Biochemist: The target is the GTPase HflX from Stieleria varia, possibly just one domain: MKVSESDVAGTRCIIAGLVSAKDKDAPQHIDEVEAMLTRLGATVVGRVVQRRGVSSAKKPGGVTKMNAPLRAATIIGAGKVDELAAMASDRQADTVIFVNPLKTSQESRLKEITGCRVLSLG

The starting antibody Fv, with heavy (HC) and light (LC) chains each numbered sequentially, is: VH: EVQLQQSGPELVQPGASVKISCKTSGYTFTYYSMHWVKQSHGKSLEWIGGIKPRNDKTSYKQSFKDKATLTVDKSSSTAYMELNSLTSEDSAVYYCATIDGPYWGQGTLVTVSA VL: DILLTQSPAILSVSPGERVSFSCRASQSVKKYLHWFQQRINGSPRLLIEYADELVSGIPSRFSGSGSGTDFTLTINSVESEDIADYYCQQTNSYPYTFGSGTKLEIK

In silico complex, binder last:
Amino acid sequence: MKVSESDVAGTRCIIAGLVSAKDKDAPQHIDEVEAMLTRLGATVVGRVVQRRGVSSAKKPGGVTKMNAPLRAATIIGAGKVDELAAMASDRQADTVIFVNPLKTSQESRLKEITGCRVLSLG
Amino acid sequence: EVQLQQSGPELVQPGASVKISCKTSGYTFTYYSMHWVKQSHGKSLEWIGGIKPRNDKTSYKQSFKDKATLTVDKSSSTAYMELNSLTSEDSAVYYCATIDGPYWGQGTLVTVSA
Amino acid sequence: DILLTQSPAILSVSPGERVSFSCRASQSVKKYLHWFQQRINGSPRLLIEYADELVSGIPSRFSGSGSGTDFTLTINSVESEDIADYYCQQTNSYPYTFGSGTKLEIK
Repeated sequence: MKVSESDVAGTRCIIAGLVSAKDKDAPQHIDEVEAMLTRLGATVVGRVVQRRGVSSAKKPGGVTKMNAPLRAATIIGAGKVDELAAMASDRQADTVIFVNPLKTSQESRLKEITGCRVLSLG
Repeated sequence: EVQLQQSGPELVQPGASVKISCKTSGYTFTYYSMHWVKQSHGKSLEWIGGIKPRNDKTSYKQSFKDKATLTVDKSSSTAYMELNSLTSEDSAVYYCATIDGPYWGQGTLVTVSA
Repeated sequence: DILLTQSPAILSVSPGERVSFSCRASQSVKKYLHWFQQRINGSPRLLIEYADELVSGIPSRFSGSGSGTDFTLTINSVESEDIADYYCQQTNSYPYTFGSGTKLEIK
């Protein structure tokens, strides 16, 4: 999904999502997303980005699972979801920009928990 | 394991009130809105309303706006629905449910004696 | 209010047959359409959420499709335990609404 000026101009956004702890380019990618949103007229009020660690590195295929989204209703863990909801309230965000693809169920859950419009870049 | 455990059946007289409880366990209570659904005998399901546990915000179907009151107690992870001014038309099974999620209570039969 | 029209009212099939349940919305509900099974004396059981997402623990013989106004629930090979009423529900707009149901009978 592409994000246009009409989607985000004048909005207060939080950038959220899940990235691999081994993805060396993830910090720069998040910076580029923020810059793009700012150019389109959004105000980025925060970031809630979970880095998935190497907890499965003890098993065959651990590297593969490190890049997969967490199996959860929101892709990010419960603690990060709580952080996202609190930040959205505290900073008066109206939009969450999620860097991962979202199923309809995941998008709906994030909307419900945060009270924000949810847009996916994935 | 997720459970939505509803209070037991109610037999009440017309004009009375009843308060049905829905005690939840096995998930974070604030992650899902709690919704209530009516099913009259042999009939389809009818949405009554919902409540967000995080901020107590409620939404009601218009026909239930003066009939039902939804509340939550976050400390006990329990949702409540109070039905007032009961008539025989209110006799039904009432369910609590996380409609956007997969969890439904076992239902509470309310019977209003004629 | 969004009207959900389910057809047919009754499906009567033999074990092993493929069956499909239809749900039509009076206006677009996007993918915010869910399918439930209710056995006699049971609570509704969510089968498919958001048109086509199979719920964990539901047998893979169940599937859903559609978006907008036309939706289908399919049982690939019907089993005797599938005797139930099946309902669609929309959560796109308040008030949330349910269809009138389709009864599945096994010959």

Where do they meet?

Structural biologist: On a mostly helical surface. HC Tyr31 and Arg54 engage target Asp82, HC Ser33 meets target Glu112, and LC Tyr50 and Glu53 cover target Lys103 to Ser105. All structures and outcomes here are computed, with binding judged by a predicted interface score rather than by experiment.

Biochemist: What does HC S33N do?

Structural biologist: It ties by the score, so the start remains the incumbent. Ser33 makes two hydrogen bonds to target Glu112, one through its backbone. Asparagine loses that one, perhaps offset by a new salt bridge from HC Lys52 to Glu112.

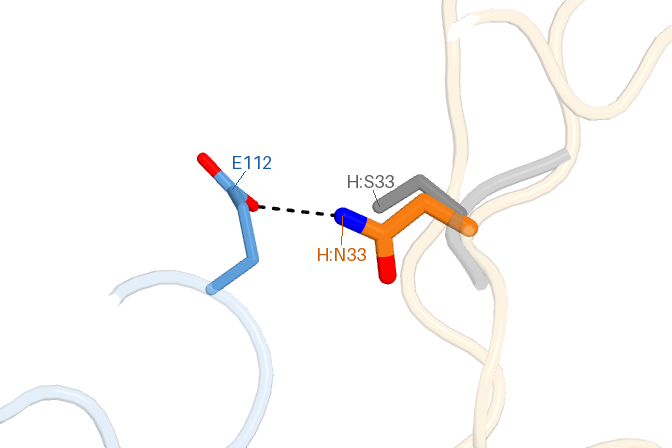
HC S33N by target Glu112, old binder overlaid on the new pose, with the old side chain gray, the new orange and target residues blue. Here and below, any dashes link polar atoms that lie close in one sampled model; only those that persist from model to model count as bonds in the text.

Biochemist: And LC Y32W?

Structural biologist: Inferior by the score, and dropped. The tyrosine rests on target Thr104 and hydrogen-bonds to Lys111. Tryptophan may be too bulky, but the variant has no reliable pose to inspect.

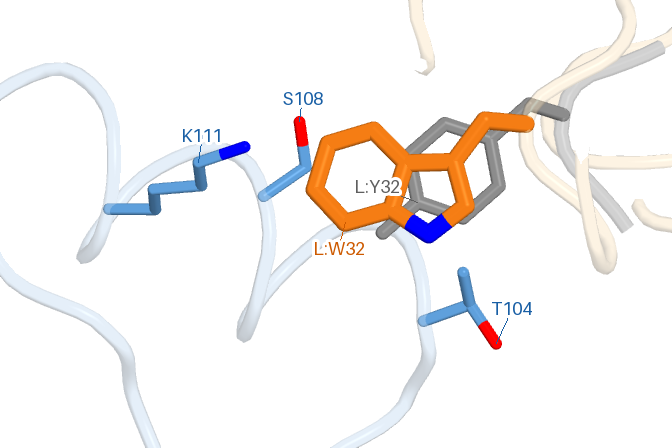
LC Y32W with target Thr104, Ser108 and Lys111.

Biochemist: What about HC P102G, in CDR-H3?

Structural biologist: Far superior, making it the incumbent. Proline has no stable contact, and glycine only grazes target Arg71. Elsewhere, HC Tyr32 gains packing on target Glu112, and LC Glu49 a salt bridge to target Arg109. Removing proline's backbone constraint may let the interface settle.

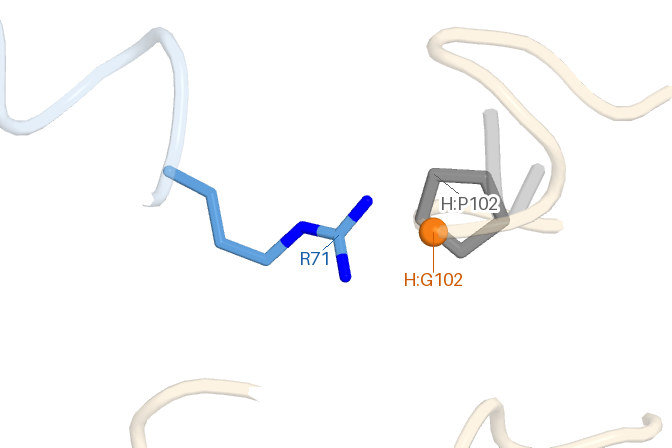
HC P102G near target Arg71.

Biochemist: HC K52R + LC N92Y?

Structural biologist: The score is essentially level, so the incumbent stays. Arginine forms a salt bridge to target Glu112 that lysine lacks, with no evident net benefit. LC position 92 makes no lasting contact either way.

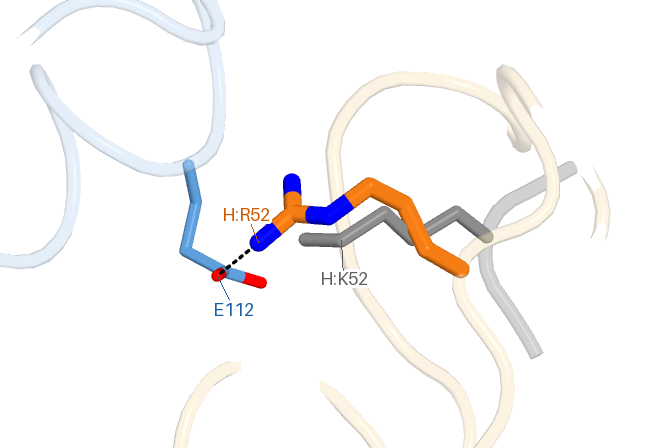
HC K52R beside target Glu112.

Biochemist: How does HC I99Y + G102L fare?

Structural biologist: The pair is inferior and discarded. Tyrosine, like isoleucine, only brushes target Leu70 and Arg109, while leucine loses glycine's faint touch on Arg71. These contacts explain little, and neither substitution can be singled out.

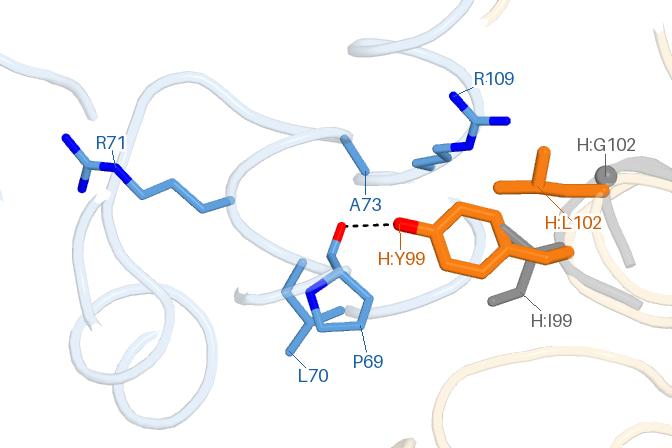
HC I99Y + G102L with target Pro69, Leu70, Arg71, Ala73 and Arg109.

Biochemist: What happens with HC S33D?

Structural biologist: It is far inferior by the score and is rejected. No dependable pose emerges, but replacing a hydrogen-bond donor to target Glu112 with another negative charge plausibly causes repulsion. Neutral asparagine is tolerated here.

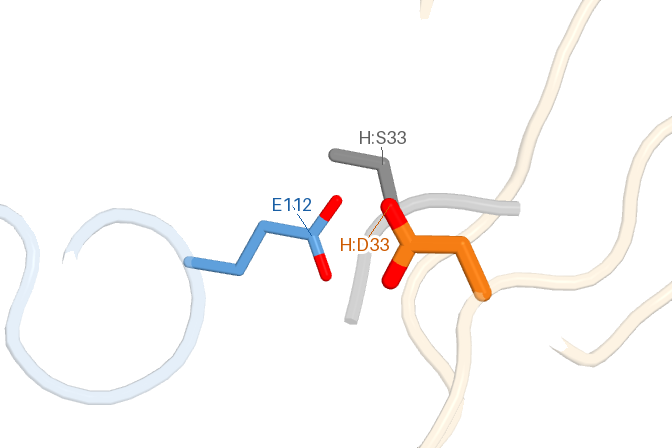
HC S33D with target Glu112.

Biochemist: And HC K52H + LC Y32F?

Structural biologist: Superior, so both enter the incumbent. Histidine hydrogen-bonds to the backbone of target Glu112, where lysine has no steady partner. Phenylalanine packs against target Thr104, which the tyrosine by now hardly reaches. Either could contribute.

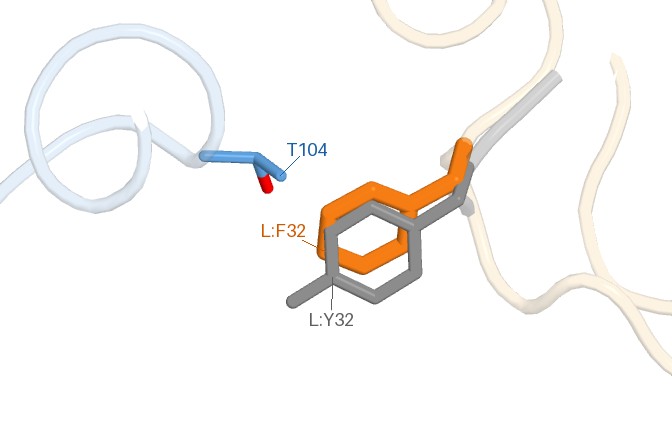
LC Y32F beside target Thr104.

Biochemist: What about LC T91I?

Structural biologist: The score hardly moves, and threonine stays. Neither side chain holds a contact with the target, so the added hydrophobic surface presumably has nothing to meet.

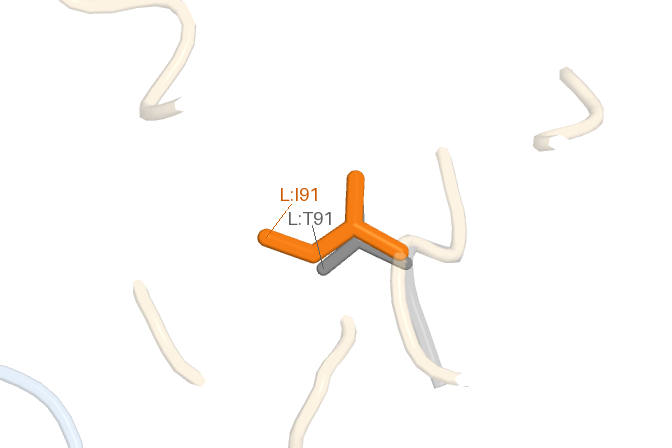
LC T91I, with no target residue near enough to draw.

Biochemist: HC H52R?

Structural biologist: Inferior to the incumbent, which keeps histidine. Arginine retains the bond to target Glu112's backbone and adds a salt bridge. However, HC Ser33 loses its backbone hydrogen bond to Glu112, and HC Tyr32 its bond to target Leu70. The longer side chain may unsettle CDR-H1.

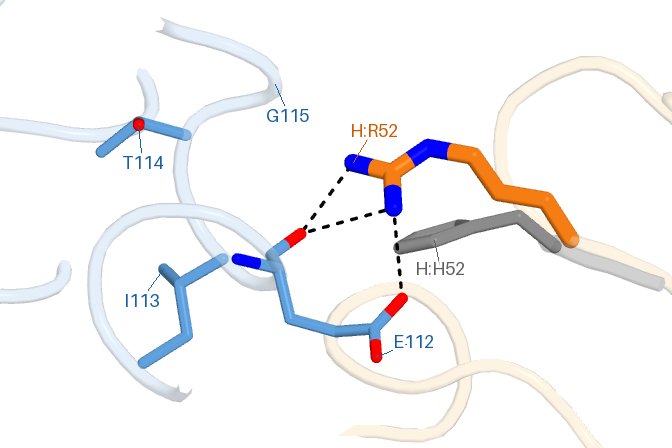
HC H52R with target Glu112, Ile113, Thr114 and Gly115.

Biochemist: What comes of HC Y27V + LC Y50T?

Structural biologist: A far inferior score, and neither is kept. HC Tyr27 lies against target Leu70, while LC Tyr50 covers target Thr104, Ser105 and Ser108, hydrogen-bonding to the last. Smaller side chains probably sacrifice that packing, though the variant's pose is too uncertain to tell.

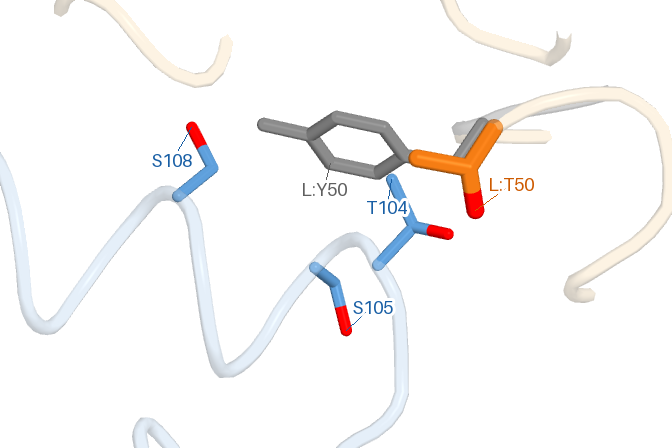
LC Y50T overlaid on the earlier design's pose, with target Thr104, Ser105 and Ser108.

Biochemist: And HC G102L + LC Y50F?

Structural biologist: This variant is superior and becomes the incumbent. Phenylalanine covers the same three target residues without the hydrogen bond, suggesting that the ring is what matters. Leucine grazes target Arg109 instead of Arg71. The pose shifts, giving up contacts with target Leu70 while LC Glu49 and Glu53 gain contacts at target Ser105 and Thr104, respectively. The credit cannot be divided.

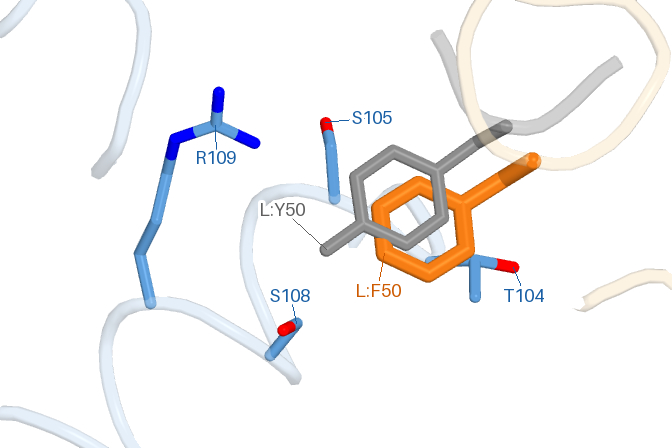
LC Y50F with target Thr104, Ser105, Ser108 and Arg109.

Biochemist: What does HC G26L do?

Structural biologist: By the score it is far inferior, so glycine stays. Glycine skims target Asn67 and Leu70, leucine makes no stable contact, and HC Asp100 loses its hydrogen bond to target Ser108. Such small changes hardly explain the drop; perhaps CDR-H1 needs a backbone shape that glycine permits.

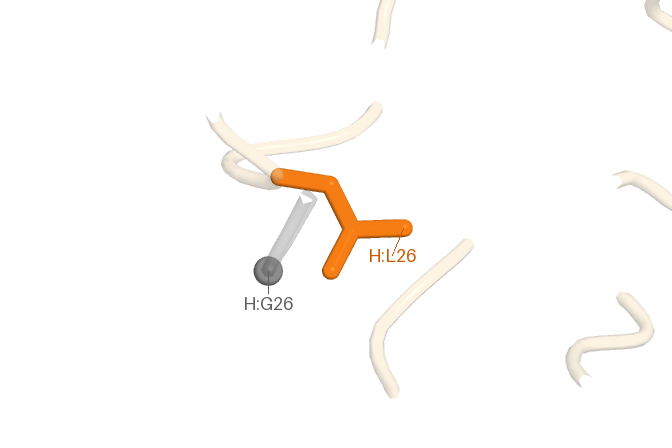
HC G26L, with no target residue within drawing range.

Biochemist: HC Y32S + LC F50Y?

Structural biologist: Far inferior, leaving the incumbent in place. HC Tyr32 packs against target Arg109, Glu112 and Ile113, whereas serine just brushes Leu70 and Glu112. LC Tyr50 regains its hydrogen bond to target Ser108 as HC Asp100 loses its own. I suspect the missing HC ring, but that substitution is not isolated.

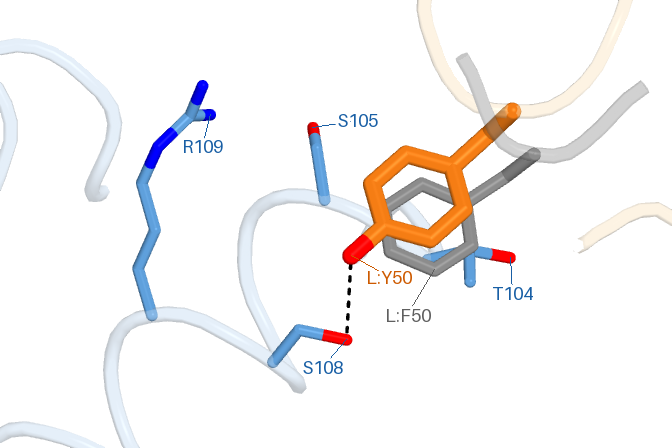
LC F50Y with target Thr104, Ser105, Ser108 and Arg109.

Biochemist: How about HC D100S?

Structural biologist: It comes out inferior and is not retained. Aspartate hydrogen-bonds to target Ser108 and forms a salt bridge with Arg109. Uncharged serine only grazes those residues and Glu112, so the carboxylate appears useful.

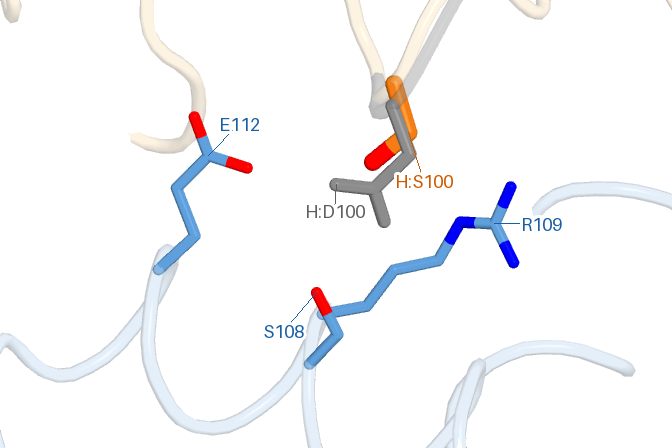
HC D100S with target Ser108, Arg109 and Glu112.

Biochemist: And HC H52K + I99Y?

Structural biologist: The score puts it far below the incumbent, which stands. Lysine forfeits histidine's bond to target Glu112's backbone. Tyrosine keeps isoleucine's packing on target Arg109 and reaches Glu112, but HC Tyr32 loses its packing on Arg109, and HC Asp100 its bond to target Ser108. Crowding is possible, though either substitution could be responsible.

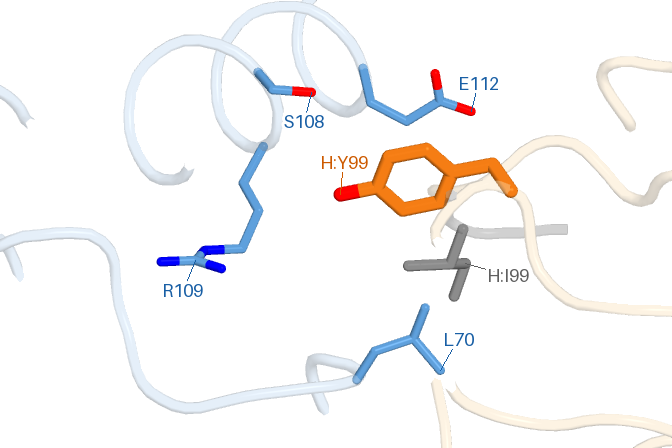
HC I99Y with target Leu70, Ser108, Arg109 and Glu112.

Biochemist: What about HC D100F?

Structural biologist: Far inferior, so aspartate remains. There is no trustworthy pose, but phenylalanine cannot reproduce the hydrogen bond to target Ser108 or the salt bridge to Arg109. Its bulk may explain why it fares worse than serine.

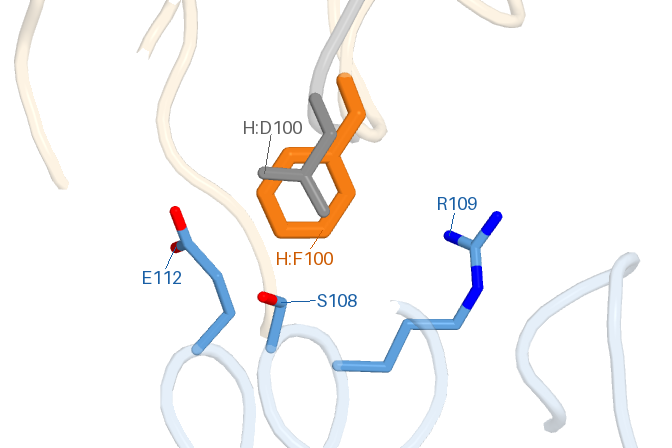
HC D100F with target Ser108, Arg109 and Glu112.

Biochemist: And HC I99T?

Structural biologist: Inferior by the score, and set aside. Isoleucine packs against target Arg109; the smaller, polar threonine meets Glu112 instead, and HC Asp100 again loses its bond to target Ser108. Isoleucine may help position its neighbor.

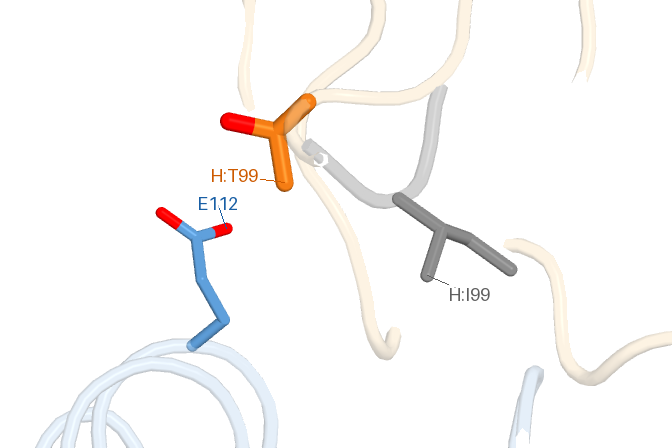
HC I99T by target Glu112, with the old binder overlaid on the new pose.

Biochemist: Which design is best overall?

Structural biologist: The incumbent, carrying HC K52H + P102L and LC Y32F + Y50F. It is far superior to the start by the score, with a moderately confident predicted interface: VH: EVQLQQSGPELVQPGASVKISCKTSGYTFTYYSMHWVKQSHGKSLEWIGGIHPRNDKTSYKQSFKDKATLTVDKSSSTAYMELNSLTSEDSAVYYCATIDGLYWGQGTLVTVSA VL: DILLTQSPAILSVSPGERVSFSCRASQSVKKFLHWFQQRINGSPRLLIEFADELVSGIPSRFSGSGSGTDFTLTINSVESEDIADYYCQQTNSYPYTFGSGTKLEIK

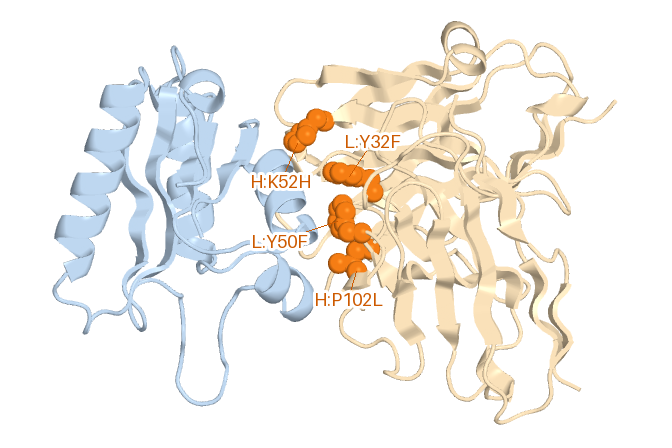
The final complex, with the target pale blue, the binder pale orange and side chains that differ from the start as orange spheres.

Biochemist: So what does this target want from a binder?

Structural biologist: The predictions favor a close fit along target Lys103 to Ile113. Target Glu112 suits neutral hydrogen-bonding partners, HC Ser33 and His52. Target Arg109 takes acidic partners, HC Asp100 and LC Glu49, plus packing from aromatic HC Tyr32 and aliphatic HC Ile99. Target Thr104, Ser105 and Ser108 suit a ring at LC 50, with LC Glu53 hydrogen-bonding alongside. HC Tyr31 also links to target Asp82 and Ile113, though it is never varied.

The predictions argue against aspartate at HC 33, arginine in place of HC His52, tryptophan at LC 32, proline at HC 102, leucine at HC 26 and threonine at HC 99. They favor keeping HC Asp100 and, less certainly because the evidence comes from paired substitutions, the rings at HC 32 and LC 50.